# Designing a minibinder against the mannoprotein MP88

The site on the immunoreactive mannoprotein MP88, from Agaricales, posed a problem of mixed chemistry. Aromatic and aliphatic side chains lay among charged ones, most of them acidic. A binder had to cover the greasy patches while accommodating polar groups that are costly to take out of water.

The target sequence was: MISATYLVLFLSLATPAVKAQQTGFPPGVIATGPEGPTNPPRPTLGTPINQTSMARLVTVNSVDDFCLFAPPNLEEIGDSETYEVAWCTKPRNNARVIPDGTLTGVTFLRTDFYVQVIGFGNFTKLNIPQGDYGGELDPHGQYGDGNPIGGNVTSNITGSDQNFAEWMLYIDYNQFCMRVCTNANSTYSAADMCWHELDEMGCEFVMPADYNVNGTLSHVSFVNPKEKEIN

The starting minibinder, 79 residues long, was: MEYEEYKLYEDDEATVWVRYYPEIDTYEFFYQDKDGKLFSTTSPDDFFTELFPNMTNNDVFKVNYSLRKTIKGIKKRKR

Structure prediction before any mutation:
């Protein structure tokens, strides 16, 4: 008995023409390289979560709805930057799910120009070796192809899902900080706000915030990897 | 010791600046409120921890932005 719960939404299949706001962020980009698709289309509802996914589509929406880039297999960040994959707090993006117990403290910070998500945990559960002091991921990389290559970062923080051209993530074995530059003006450019050539100074210098959040579990997903994608 | 000094932010309530010491590649951060009370440190954690109780997220952002531009300029001179 399909109780007509979902009938009303399909009267018109015409989507608006692709707008400039979607230029440069094609959902589900399929790379033909040895690593498979980098930005796969959304999976069919009910598709099992693939904890070996090579997808590289990150979303950053809130303290309990975000993704990180991390290695697909046990490997230092510095050796895997070009092919790191998405791990998300809940099933989305054909990505891996962050295992229960990985995060031990997370905070989300918003300004008029960017959002940041900052956290602590045991990121050996994300294939980062114990003691790895990590590295940076960003949309530029050595040849402008991104780190990871084909990595995309989206957010709905501005009122609709959209890709952002400037972002950065620092992550190591027990902490991360990520900034997504969601707005800009003639005074504050996204390239400068998310400038990726910061050296080894770490999260507090690069992305100032209140870092006294470890041990304050707030909005951590406990999604079992065997769960199916629900988006 | 030789240093370079850069203003990062100023309004009616506060002035924020940084000193860069090229010989040791180190930054010292300064915050002074409208009453002249001064705080300084070489620790980014201590500095931004002092700022957050006294500034909005947007004001801390402006400090951070100016700091990024200053560092970018310093690094470009060294290239």
């Amino acid at each position: 008995m399909i109780s007509a719960t979902y009938l009303v939404l399909f009267l018109s299949l015409a989507t608006p023409a692709v707008k400039a706001q979607q230029t440069g962020f094609p959902p589900g980009v399929i790379a033909t390289g040895p690593e498979g698709p980098t930005n796969p289309p959304r999976p069919t509802l009910g598709t099992p979560i693939n904890q070996t996914s090579m997808a590289r589509l990150v979303t950053v929406n809130s303290v309990d709805d975000f993704c990180l880039f991390a290695p697909p297999n046990l490997e230092e960040i510095g050796d895997s930057e070009t092919y790191e994959v998405a791990w998300c707090t809940k099933p989305r993006n054909n990505a891996r799910v962050i295992p229960d117990g990985t995060l031990t403290g997370v905070t989300f910070l918003r300004t008029d120009f960017y959002v940041q998500v900052i956290g602590f945990g045991n990121f050996t559960k994300l294939n980062i070796p114990q003691g790895d002091y990590g590295g940076e991921l960003d949309p530029h990389g050595q040849y402008g192809d991104g780190n990871p290559i084909g990595g995309n970062v989206t957010s709905n923080i501005t009122g609709s899902d959209q890709n952002f051209a400037e972002w950065m993530l620092y992550i190591d074995y027990n902490q991360f900080c990520m900034r997504v530059c969601t707005n800009a003006n003639s005074t504050y450019s996204a390239a400068d706000m998310c400038w990726h050539e910061l050296d080894e100074m770490g999260c507090e210098f690069v992305m100032p915030a209140d870092y006294n959040v470890n041990g304050t579990l707030s909005h951590v997903s406990f999604v079992n990897p065997k769960e199916k994608e629900i988006n | 010791m030789e240093y370079e000094e850069y203003k990062l932010y100023e309004d009616d309530e506060a002035t924020v600046w940084v000193r860069y010491y090229p010989e040791i590649d180190t930054y010292e951060f300064f915050y002074q409120d409208k009453d002249g009370k001064l705080f300084s440190t070489t620790s980014p954690d201590d500095f931004f921890t002092e700022l957050f109780p006294n500034m909005t997220n947007n004001d801390v952002f402006k400090v951070n932005y100016s700091l990024r531009k200053t560092i970018k300029g310093i690094k470009k001179r060294k290239r």

The binder's second helix made most of the contacts, reaching from the target's Leu109 and Asp112 to its Asp192 and Trp195. The first helix and third strand covered the target's Met201, Phe205 and Pro208. All structures and effects described here were computed, by comparing predicted interfaces, and none was measured. Each variant was made from the best design so far, the current lead, and judged against it.

1. The edit F61A removed a ring from the binder's second helix, where Phe61 had touched the target's Thr111, Phe113, Tyr114, Tyr188 and Met193. When modeled, it appeared to enhance binding greatly, and the variant became the current lead. Ala61 still met Thr111, Phe113 and Tyr114, while the binder's Phe48, Val60 and Lys62 gained contacts with the target's Phe205, Pro208 and Phe113, respectively. The ring had probably been too bulky to let the surrounding surfaces settle together.

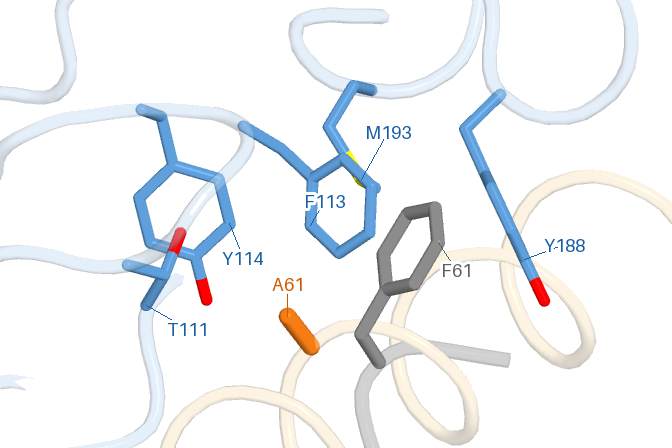
The edit F61A is shown with the old side chain in gray, the new one in orange, and the target's Thr111, Phe113, Tyr114, Tyr188 and Met193 in blue. Throughout, dashed lines are the polar contacts of just the one model drawn; a bond that most other predictions lack is treated as absent in the text.

2. A61I put a branched side chain at the same position, where alanine had rested against the target's Thr111, Phe113 and Tyr114. After this edit, the predicted affinity was much lower, and Ala61 stayed. The binder could no longer be placed reliably, so there were no new contacts to inspect. Isoleucine branches close to the backbone and may have crowded a space that suited a methyl group.

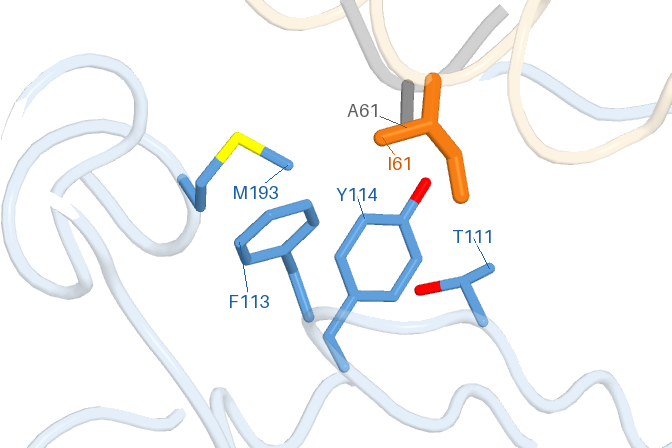
A61I is shown with the target's Thr111, Phe113, Tyr114 and Met193.

3. The binder was changed by F52E and R68E. Phe52, in the first helix, had covered the target's Leu109, Pro208 and Ala209. Arg68, in the second, had sat near the target's Arg179 and hydrogen-bonded to the backbone of Met193, Trp195 and Val206. What followed for predicted binding was severe impairment, and neither edit was kept. Glu52 retained only Ala209, adding a bond to its backbone, and Glu68 bonded to the target's His196. The binder's Lys72 also lost its salt bridge to the target's Asp192. Lost hydrophobic cover and added negative charge near an acidic surface could both have contributed.

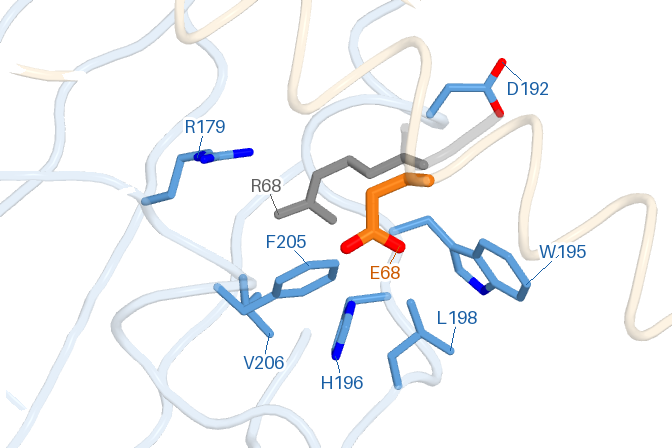
R68E is shown with the target's Arg179, Asp192, Trp195, His196 and Val206.

4. N57M and N58K altered the start of the second helix, where Asn57 had touched the target's Leu109 and Asn58 had hydrogen-bonded to the side chain and backbone of its Asp112. The prediction suggested a far less potent binder than the current lead, which stood. No dependable binding arrangement emerged. Lysine might seem a natural partner for aspartate, but perhaps it could not reproduce the short amide's geometry. The methionine could equally have been responsible.

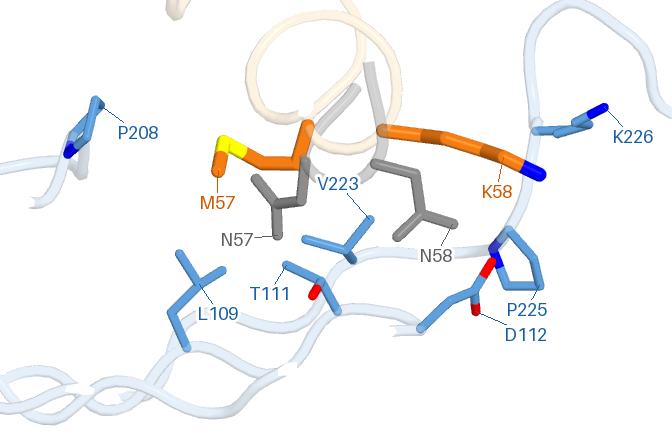
N57M and N58K are shown with the target's Leu109, Thr111, Asp112 and Val223.

5. D45N neutralized a first-helix aspartate that had lain against the target's similarly charged Glu204. The computed outcome, compared with the current lead, was a wash, and the edit was not carried forward. Asn45 still touched Glu204, now without the repulsion, but the binder's Phe48 and Val60 lost contact with the target's Phe205 and Pro208. Either the repulsion had mattered little, or these losses offset its relief.

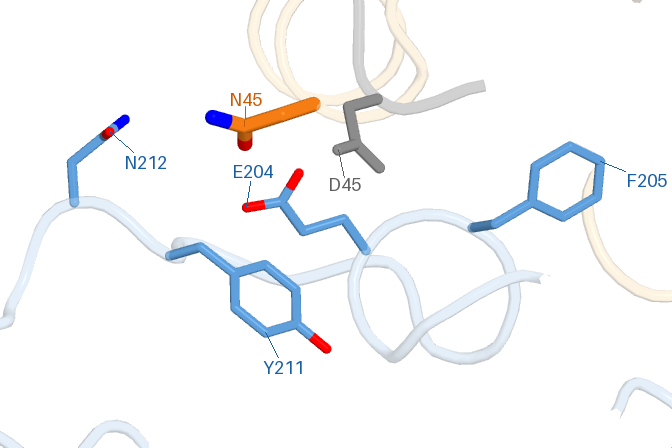
D45N is shown with the target's Glu204, Phe205, Tyr211 and Asn212.

6. K62E reversed a charge in the second helix, where Lys62 had lain along the target's Phe113 and Tyr188. In the model it appeared to impair binding, so the lysine remained. Glu62 touched and hydrogen-bonded to Tyr188 but no longer reached Phe113. Lysine's longer hydrocarbon chain and positive charge probably suited these aromatic rings better than a carboxylate did.

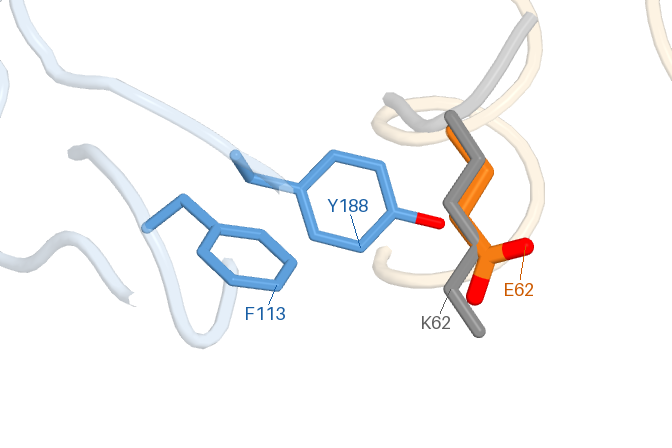
K62E is shown with the target's Phe113 and Tyr188.

7. N57M was paired with N64S, both in the second helix. Asn57 had touched the target's Leu109, while Asn64 had met its Pro208 and hydrogen-bonded to Arg179 and the Val206 backbone. After these edits, the expected affinity was much lower, and both were dropped. The binder shifted, bringing Met57 against the target's Val223 and leaving Ser64 without a consistent partner. Its Phe52, Ala61 and Arg68 lost contacts too. Serine was plausibly too short to keep the amide's bonds, although its effect could not be separated from the methionine's.

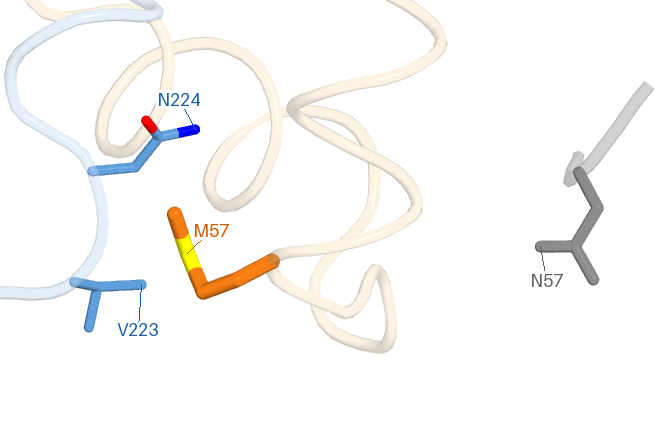
N57M is shown near the target's Val223 and Asn224, with the old binder laid onto the new pose.

8. The second helix was changed by A61F and R68M. Ala61 had faced the target's Thr111, Phe113 and Tyr114, and Arg68 had touched its Met193 and Leu198 while bonding to nearby backbone. The modeled consequence was impaired binding, and the current lead held. Met68 traded those bonds for contact with the target's Trp195, Leu198 and Phe205. Phe61 again reached the target's Tyr188 and Met193, and the contacts gained with alanine disappeared. The setback was milder than the first variant implied for Phe61 alone, so Met68 may have compensated in part.

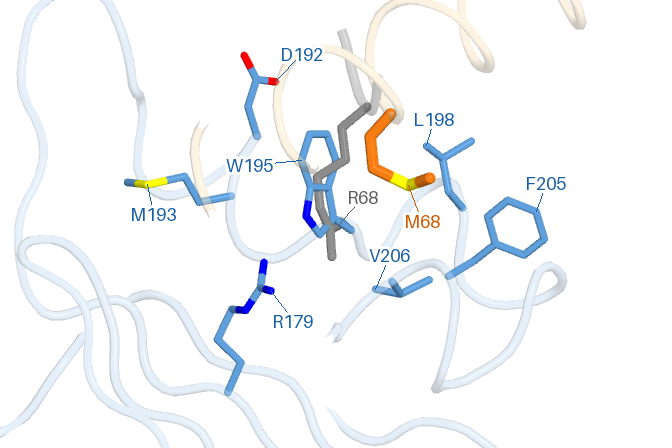
R68M is shown with the target's Arg179, Met193, Trp195, Leu198 and Phe205.

9. N57S and N58R shortened the binder residue beside the target's Leu109 and lengthened the one that had bonded to its Asp112. Together they were predicted to render the binder far less potent than the current lead, and they were discarded. The model gave no trustworthy placement, so contacts could not explain the result. It was consistent with a need for one or both asparagines.

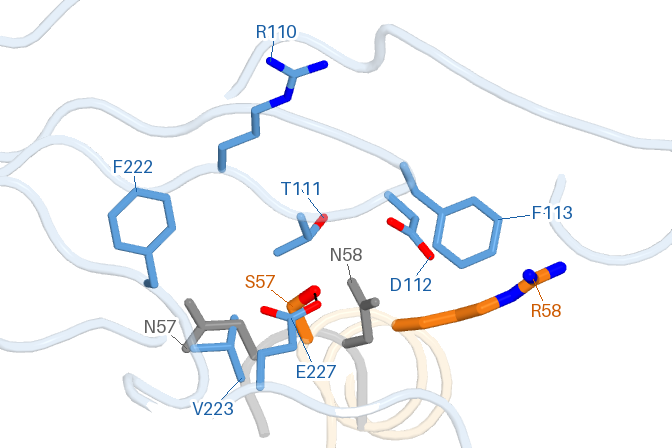
N57S and N58R are shown with the target's Arg110, Thr111, Asp112 and Phe113.

10. N58R was combined with A61V, replacing the amide that had held the target's Asp112 and the methyl beside its Thr111, Phe113 and Tyr114. Against the current lead, the predicted outcome was a large loss, and neither edit survived. The binder's position was again uncertain. Valine shares isoleucine's branching, and arginine could have disrupted the bonds to Asp112, so either edit might have sufficed.

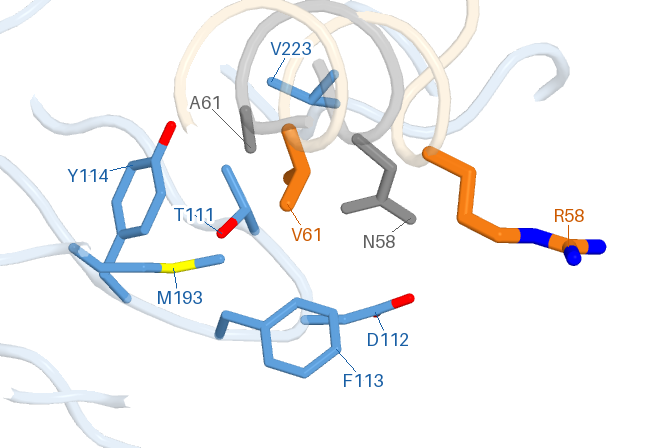
A61V and N58R are shown with the target's Thr111, Asp112, Phe113 and Tyr114.

11. N57H and A61W put rings into the second helix, where Asn57 had met the target's Leu109 and Ala61 its Thr111, Phe113 and Tyr114. As modeled, the pair appeared to weaken binding, and it was set aside. The binder adopted a different orientation, with Trp61 on the target's Asn214 and His57 just grazing its Leu217. The original arrangement probably could not accommodate one or both rings.

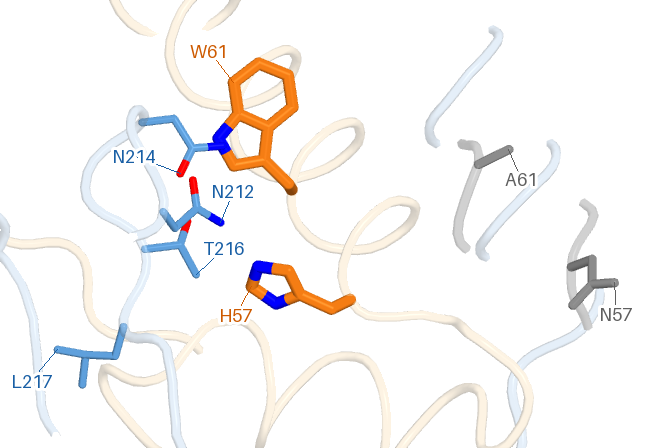
N57H and A61W are shown near the target's Asn212, Asn214, Thr216 and Leu217, with the old binder laid onto the new pose.

12. Y65V and K69H lay farther along the second helix. Tyr65 had touched the target's Tyr188, Asp192 and Met193 and bonded to its Thr187 backbone, while Lys69 had formed a salt bridge with Asp192. After these edits, the computed affinity was lower, and the current lead was unchanged. Val65 kept only Tyr188 and Met193, His69 merely brushed Asp192, and the binder's Asn64 lost its bond to the target's Val206. The missing polar interactions offered a likely explanation, without singling out either edit.

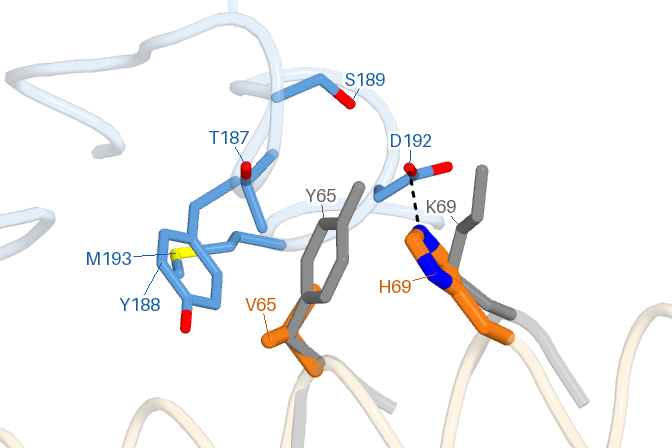
Y65V and K69H are shown with the target's Thr187, Tyr188, Asp192 and Met193.

13. The binder's second helix was changed by R68N and I71V. Arg68 had bonded to the target's backbone while lying close to its positively charged Arg179, and Ile71 had touched the target's Leu198 and Phe205. What followed was a predicted enhancement of binding, and this variant became the current lead. Asn68 touched only Leu198, Val71 kept both of isoleucine's partners, and the binder's Tyr27 gained contact with Phe205. Relief of the repulsion from Arg179 may have outweighed the lost backbone bonds and some lost contact at the binder's Phe48 and Val60, though neither edit was tested alone.

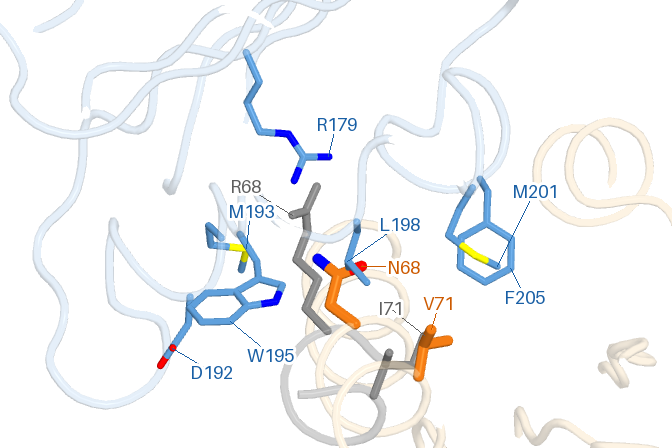
R68N and I71V are shown with the target's Arg179, Trp195, Leu198, Met201 and Phe205.

14. K62V and L67E replaced second-helix residues that had rested on the target's aromatic rings, Lys62 on Phe113 and Tyr188, and Leu67 on Phe205. The prediction made this binder far less potent than the current lead, so both edits were left behind. No reliable complex was obtained. A carboxylate against Phe205 would probably have been costly, and valine may have been too short to replace lysine.

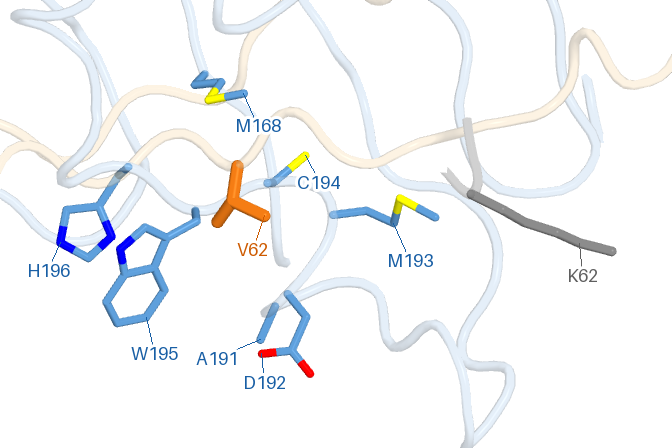
K62V is shown near the target's Asp192, Met193, Trp195 and His196, with the variant laid onto the earlier design's pose.

15. D45R and P53K added positive charge to the first helix, where Asp45 had touched the target's Glu204 and Pro53 had lacked a regular partner. Relative to the current lead, the computed binding outcome was a gain, and both edits were kept. Arg45 formed a salt bridge with Glu204, lay against the target's Tyr211, and hydrogen-bonded to that residue's backbone and to the neighboring Asn212. Lys53 only skimmed the target's Lys226. The contacts pointed toward the arginine, but replacing a proline in a helix could also have helped.

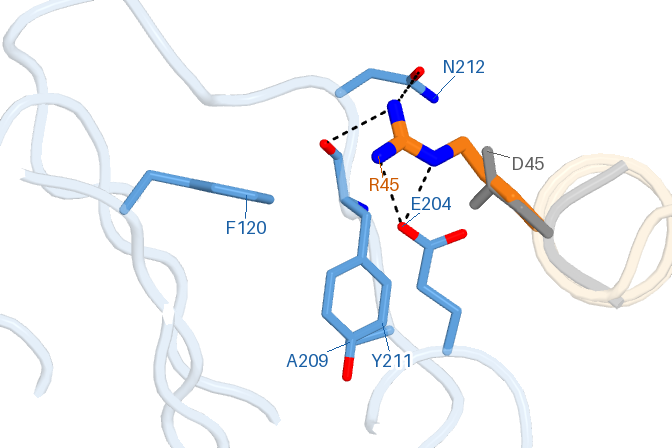
D45R is shown with the target's Phe120, Glu204, Ala209, Tyr211 and Asn212.

That variant was the best overall. It carried F61A, R68N, I71V, D45R and P53K, had a confidently predicted interface, and ranked far above the starting design.

Its sequence was: MEYEEYKLYEDDEATVWVRYYPEIDTYEFFYQDKDGKLFSTTSPRDFFTELFKNMTNNDVAKVNYSLNKTVKGIKKRKR

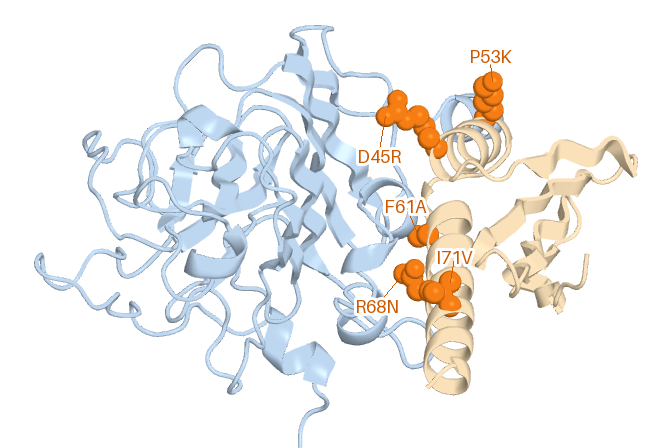
The whole final complex is shown with the target in pale blue, the binder in pale orange, and the side chains that differ from the start as orange spheres.

For this target, the predictions favored a second helix that could sit close, with a small residue at binder position 61. Alanine beat phenylalanine and isoleucine directly, and paired edits involving valine or tryptophan also lost ground. Around it, the favored designs kept Asn57 by the target's Leu109, Asn58 bonded to its Asp112, and Asn64 bonded to its Arg179 and Val206, although these asparagines were only ever changed in paired edits. They also kept the long Lys62 and aromatic Tyr65 against the target's Tyr188.

Hydrophobic cover came from the binder's Tyr27, Phe29, Leu67 and Val71 around the target's Phe205, and from the binder's Phe48 and Phe52 over the target's Pro208. With the same caution about paired edits, the predictions favored a neutral side chain at position 68, where arginine had approached the target's Arg179, and a long positive one at 45, facing its Glu204. They argued against bulk at 61, against replacing the interface asparagines, and against glutamate at 52, 62, 67 or 68, where the binder met the target's hydrophobic and aromatic surface.